Researcher: The target is a DUF3024 domain-containing protein from Gammaproteobacteria.

Target sequence: MSFEGFMAISEFEVFKVEKAAKQFCLNKNNPFPPEQLYIDYRMEDQTLYFLEVRPKWDDPTLKTEFPVAKFIYIKKDKVWKLYWPRQNSKWQQYAPDGINQHLEPLFKIVSEDLKGCFWG

Starting minibinder sequence: GKSISEQIRDFRERVKELREEVSDSDPLNMLLDQISRILNVVEANKKTDLKKVMMGFSFINFLLAIINYRIAQR

Backbone model:
């Protein structure tokens, strides 16, 4: 395993990613009260996730998380790759425009969801 | 009004209709799968646990509201 492949985004870059992700979650149009449904993010290594959070149906004191989108940073190419969740817990790379140096255009793809891939 | 068994049948029919309206790869199928799983639990408990039945129906209506909202946004 290459040490360079292990060296993900710097702490400063992670801070910028998390700030943008947090803003996306706050701005996402959501007709449901936050105690019923909200969007959250998780940043793990080179991967950003968006998650939908709902109460557990048979114990509303617990929360369940459902995948919305995944963005993997490819350091060699300095690009993000966008993925959407399949029914079988597998991630599918978004096509044709799911690769970008910047997250903002990819966030727009997720929010607009023209192909019905993310909000399910 | 409708019996619990009739409500289960009506929800299963609605799920079937919605699956026919979306493609196999559509992420809305994940919500439909969850509704189906809740219906199975509700059916198994319909004679013994009214609280779980009512919680199940309430949550199914919530999931249907999400589905309807998301279809309308397309």
């Amino acid at each position: 395993m290459s040490f360079e492949g292990f060296m993900a985004i710097s702490e400063f870059e992670v801070f910028k990613v998390e700030k943008a992700a947090k803003q996306f979650c706050l701005n996402k149009n959501n007709p449901f009260p936050p105690e019923q449904l909200y969007i959250d993010y998780r940043m793990e290594d080179q991967t950003l996730y968006f998650l939908e959070v709902r109460p557990k149906w048979d114990d509303p004191t617990l929360k369940t998380e459902f995948p919305v989108a995944k963005f993997i940073y490819i350091k060699k190419d300095k690009v993000w790759k966008l993925y959407w969740p399949r029914q079988n817990s597998k991630w599918q790379q978004y096509a044709p425009d799911g690769i970008n140096q910047h997250l903002e255009p990819l966030f727009k793809i997720v929010s607009e969801d023209l192909k019905g891939c993310f909000w399910g | 009004g409708k019996s619990i068994s009739e409500q289960i049948r009506d929800f299963r029919e609605r799920v079937k209709e919605l699956r026919e309206e979306v493609s196999d790869s559509d992420p809305l199928n994940m919500l439909l799968d969850q509704i189906s799983r809740i219906l199975n639990v509700v059916e198994a408990n319909k004679k013994t646990d009214l609280k779980k039945v009512m919680m199940g129906f309430s949550f199914i209506n919530f999931l249907l509201a999400i589905i309807n909202y998301r279809i309308a946004q397309r």

Modeller: All structures here are computed, and the binding effects drawn from them are predictions that no experiment has checked.

Researcher: The first candidate carries Q34E+R37S, both in the binder's second helix. How does it fare?

Modeller: Predicted affinity rises sharply, and it becomes the incumbent, the design that further mutations build on. Binder Q34 hydrogen-bonds to target R54, and the negatively charged E34 turns that into a salt bridge. Binder position 37 has no lasting target contact as either arginine or serine. The charge pairing is the likelier cause, though the mutations come together and neither can take sole credit.

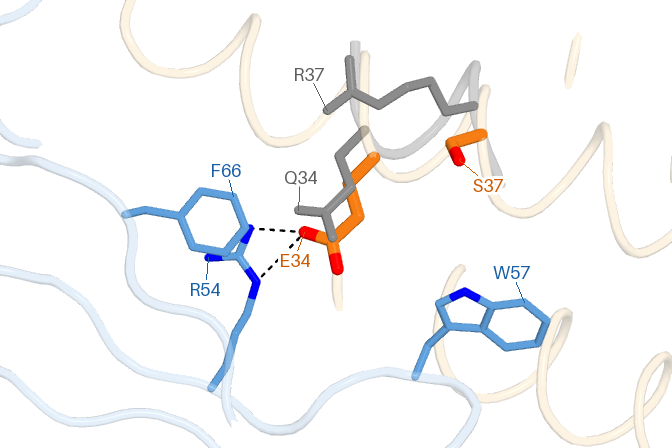
Q34E+R37S near target R54, W57 and F66, with old side chains in gray, new ones in orange and target residues in blue. Dashes in these pictures mark polar contacts in a single prediction; the text goes by what most predictions agree on, which may be fewer bonds.

Researcher: What about F59L, in the third helix?

Modeller: It ranks far lower and is dropped. Binder F59 rests against target P55 and W57, whereas the leucine variant has no reliable modelled placement, so its contacts are unknown. Aromatic rings pack well against proline and tryptophan, and a smaller, branched side chain probably cannot supply the same flat surface.

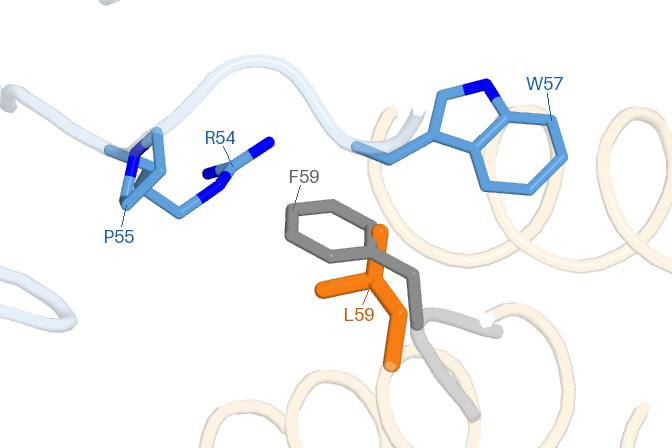
F59L beside target R54, P55 and W57.

Researcher: And E34T+R74S, changing the second helix and the binder's C-terminal residue?

Modeller: Predicted affinity falls steeply, so the incumbent stays. In the incumbent, binder E34 pairs with target R54, and binder R74 lies against target G120. The candidate cannot be placed with confidence. Threonine is short and uncharged, making loss of the salt bridge a reasonable suspect, but R74S may contribute.

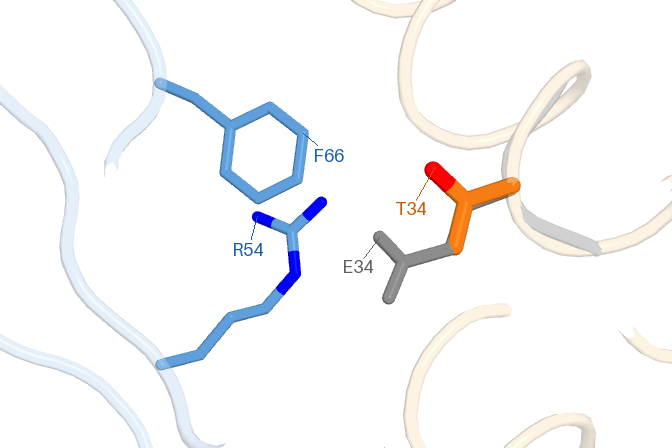
E34T laid onto the earlier design's pose, with target R54 and F66.

Researcher: What happens with E13Q+F59Y, in the first and third helices?

Modeller: This candidate ranks higher, and both mutations carry forward. Binder position 13 makes no steady contact before or after. Binder Y59 keeps a ring against target W57 and adds hydrogen bonds to target R54 and the backbone of P55. Elsewhere, binder D33 gains a hydrogen bond to target Q87, while binder Y69 leaves target F32. Tyrosine plausibly helps by offering a hydroxyl to the polar groups beside its ring, although its effect is not separated from that of E13Q.

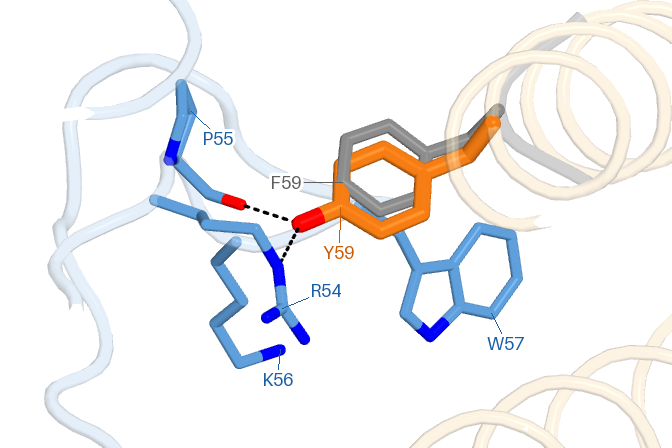
F59Y among target R54, P55, K56 and W57.

Researcher: How does N29G, in the second helix, compare?

Modeller: Predicted affinity rises, making this the new incumbent. Binder N29 only grazes target Q87, but G29 hydrogen-bonds to it through the backbone. Nearby, binder D26 gains packing against target W84 and R86 and a salt bridge with the latter, though some contacts go, including binder R74's hydrogen bond to target G120. Glycine usually costs helix stability, but here removing the side chain may let the helix settle closer to the target.

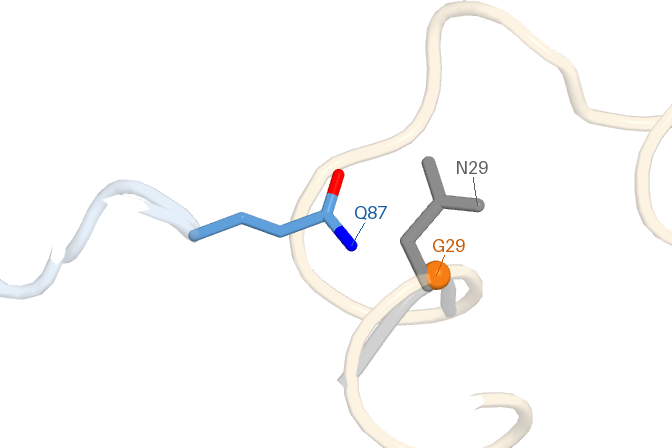
N29G next to target Q87.

Researcher: What does M55A do in the third helix?

Modeller: The ranking is essentially unchanged, and the incumbent keeps methionine. Binder M55 lies against D58 and P60 in a target loop, while alanine just brushes target W57. Giving up that packing costs little, which suggests it bears little of the load.

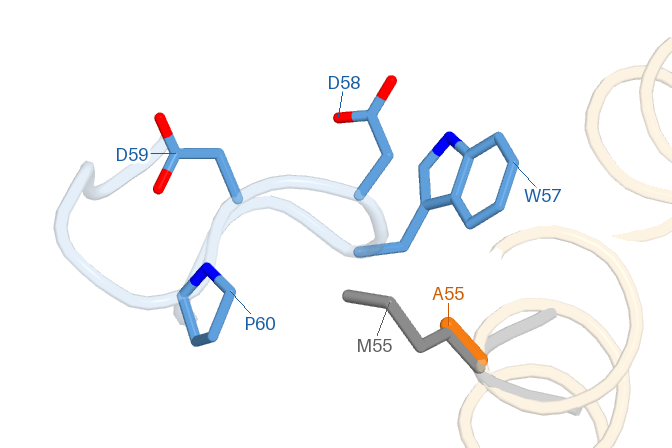
M55A by target W57, D58, D59 and P60.

Researcher: Back in the second helix, how about D26S+I38V?

Modeller: It ranks lower and is set aside. Binder D26 contacts target W84, R86 and Q87, whereas serine merely skims target G116. Binder position 38 still meets target W57 as valine, though with a smaller side chain. Binder Y59 also loses its hydrogen bond to the backbone of target P55, and some new contacts appear elsewhere. The cost could come from either mutation or from that shift at the tyrosine, so it cannot be pinned on the lost salt bridge.

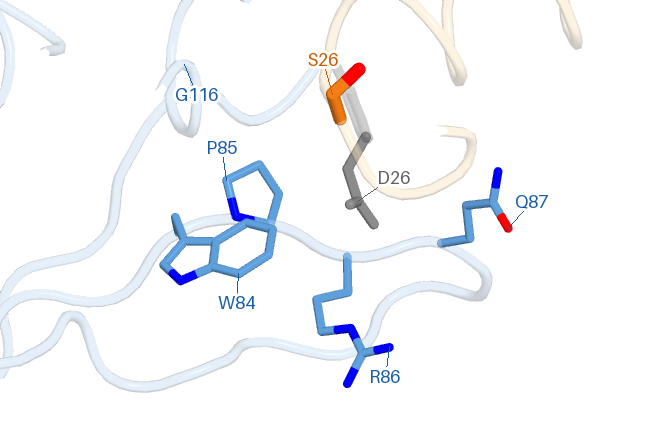
D26S with target W84, R86, Q87 and G116.

Researcher: And Y69W, toward the end of the third helix?

Modeller: Predicted affinity holds about level, so tyrosine stays. Binder Y69 sits against target P31, and the larger tryptophan also reaches target N29. Binder R70 picks up a hydrogen bond to the backbone of target W119. The contacts do not explain why these additions bring no gain.

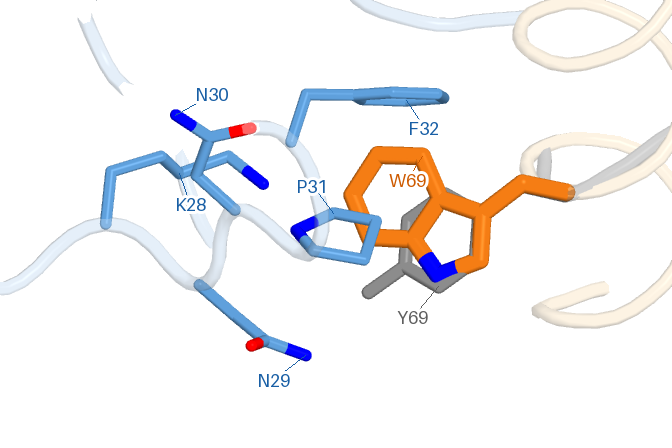
Y69W alongside target N29, P31 and F32.

Researcher: What if binder position 55 takes leucine, with M55L?

Modeller: It ranks alongside the incumbent and is not adopted. Leucine keeps the contact with target D58 and gives up target P60. With methionine, alanine and leucine all faring alike, side-chain size seems to matter little here.

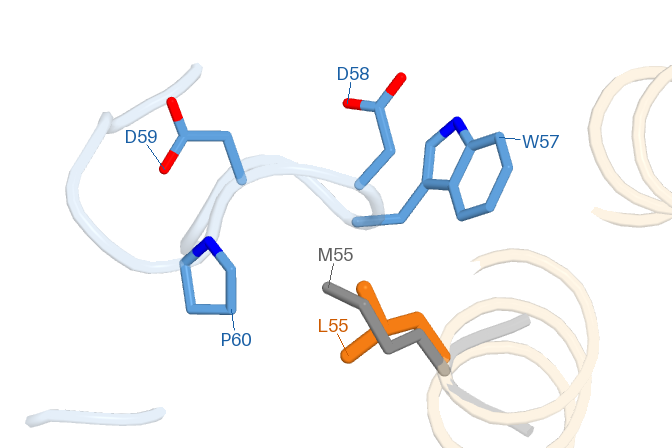
M55L near target W57, D58, D59 and P60.

Researcher: How does S25T+Y59L do, changing the loop before the second helix along with the third helix?

Modeller: Predicted affinity falls a long way, and neither mutation is kept. Binder S25 has only glancing contact with target Q87, G116 and G120, while binder Y59 supplies ring packing and hydrogen bonds. No dependable bound arrangement emerges for the candidate. S25T may play a part, but leucine at position 59 already fares badly alone, which points to loss of the aromatic side chain.

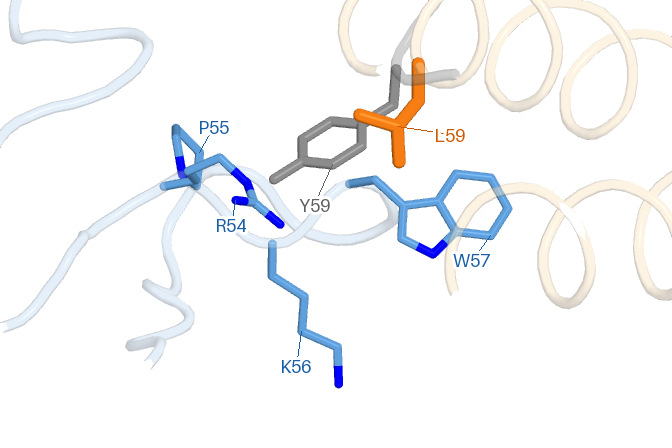
Y59L with target R54, P55, K56 and W57.

Researcher: What about D26P, at the start of the second helix?

Modeller: There is no real change in rank, and aspartate remains. Proline keeps the packing against target W84 but loses the salt bridge to target R86 and the hydrogen bond to the backbone of Q87. Binder M30 also loses touch with target R86. Those interactions therefore look dispensable, at least with proline, which often fits well in a helix's first turn and may compensate by stiffening it.

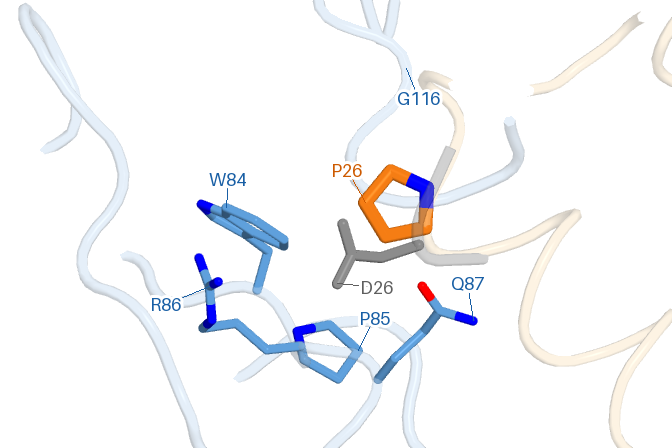
D26P beside target W84, P85, R86 and Q87.

Researcher: And Y59F+R70Y, both in the third helix?

Modeller: That candidate ranks far lower, leaving the incumbent in place. Its position on the target is too uncertain to read contacts from. Phenylalanine lacks the hydroxyl of binder Y59, and R70Y removes the charge that pairs with target E52, from a side chain that also leans on target W119. Earlier designs dock with F59, so I suspect R70Y accounts for much of the fall, but it is never tried alone.

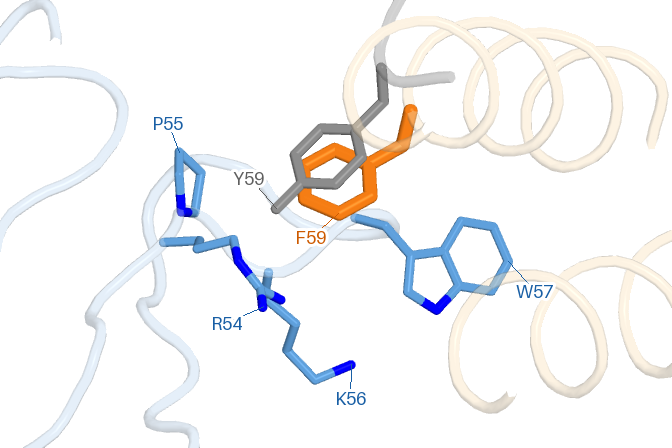
Y59F near target R54, P55, K56 and W57.

Researcher: What comes of F62L, in the middle of that helix?

Modeller: Predicted affinity is about the same, and the incumbent is retained. Binder F62 spans target F32, Q36, L37 and R54, of which leucine keeps F32 and Q36. Meanwhile binder Y59, L63 and Y69 gain packing against target P55, R54 and F32, respectively. These neighbours may make up the difference, so a ring seems optional here, unlike at position 59.

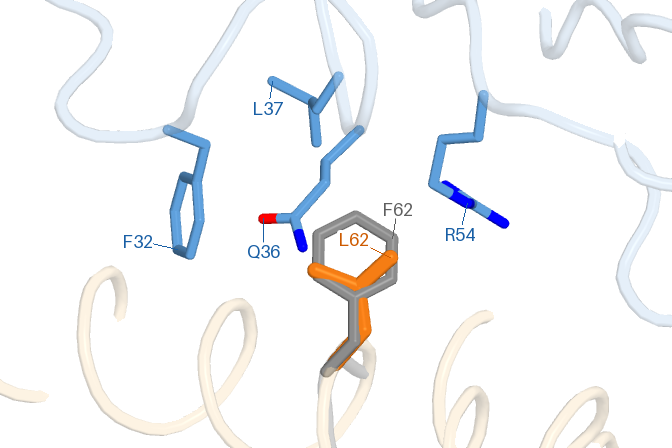
F62L among target F32, Q36, L37 and R54.

Researcher: How about S25T+L63N, in the loop and the third helix?

Modeller: Predicted affinity falls heavily, and the pair is discarded. Binder position 25 stays marginal, with threonine just reaching target G116. Binder L63 lightly touches target R54, and asparagine forms a hydrogen bond to it. However, that arginine loses its hydrogen bond with binder Y59 and its packing with binder F62, and binder D33 lets go of target Q87. The new polar group may draw the arginine away from better partners, though S25T cannot be cleared of blame.

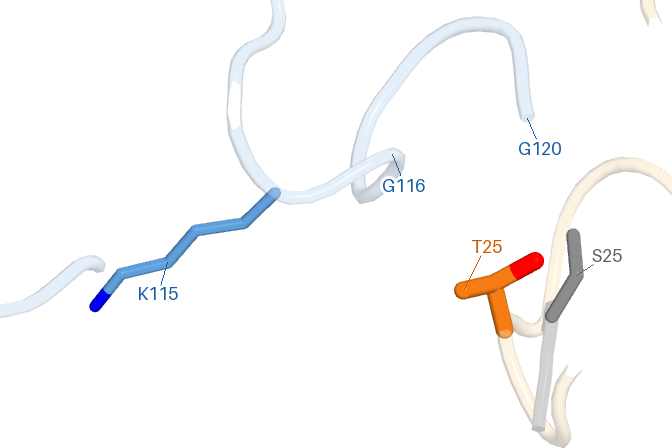
S25T by target K115, G116 and G120.

Researcher: What is the result for I66V+R74Q, in the third helix and at the C-terminus?

Modeller: It ranks roughly level, so neither mutation carries forward. Binder V66 covers target F32 and L37 as isoleucine does, and binder Q74 settles against target G120, which arginine hardly reaches. Binder L63 and Y69 add packing against target R54 and F32. The hydrophobic patch appears to accept a slightly smaller side chain.

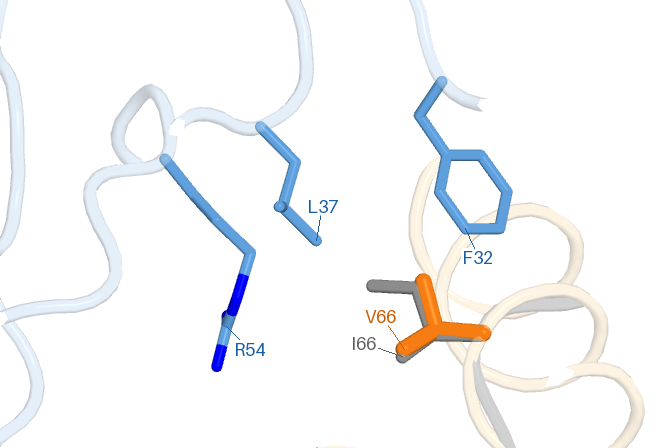
I66V with target F32, L37 and R54.

Researcher: And L28I, in the second helix?

Modeller: Predicted affinity hardly moves, and leucine is kept. Both side chains rest against target G120. They are equal in size and similarly hydrophobic, and this contact seems indifferent to where they branch.

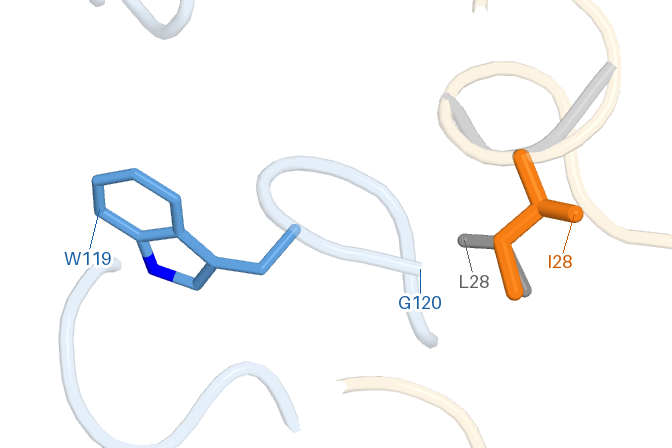
L28I next to target W119 and G120.

Researcher: Which design is best overall?

Modeller: The incumbent carrying E13Q+N29G+Q34E+R37S+F59Y. It ranks far higher than the starting design, and its interface is predicted with confidence.

Final sequence: GKSISEQIRDFRQRVKELREEVSDSDPLGMLLDEISSILNVVEANKKTDLKKVMMGFSYINFLLAIINYRIAQR

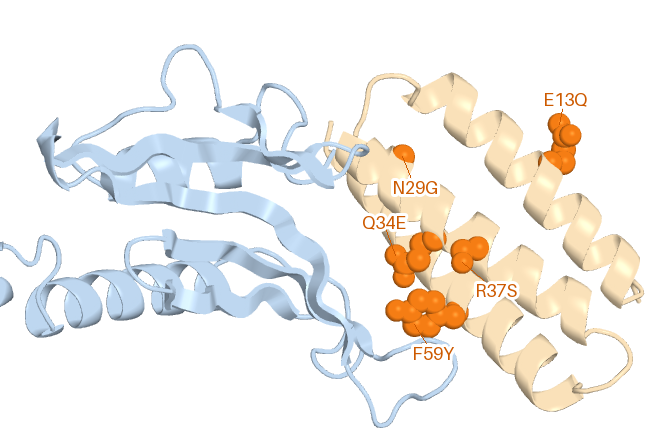
The whole final complex, with the target in pale blue, the binder in pale orange and side chains that differ from the start as orange spheres.

Researcher: So what does this target want from a binder?

Modeller: The predictions favor an interface centred on target R54, P55 and W57. Binder position 59 calls for an aromatic ring, preferably tyrosine, which can both pack and hydrogen-bond there. Binder position 34 appears to want an acid facing target R54, while binder I38, V41 and K52 pack around target W57.

On one flank, the predictions favor glycine at binder position 29, whose backbone meets target Q87 alongside binder M30 and D33. On the other, hydrophobic side chains at binder positions 62, 65 and 66 cover the patch around target F32 and L37, with some freedom of size at 62 and 66. A positive charge at binder position 70, opposite target E52, looks worth keeping. Binder positions 28, 55 and 69 accept the substitutions tried without benefit, as 26 does proline.

The clearest thing to avoid is leucine at binder position 59. The predictions also disfavor removing the charge at 34 or 70, placing asparagine at 63, and combining D26S with I38V. Those warnings, like the preferences for binder E34 and for Y59 over phenylalanine, rest on paired mutations and are less certain.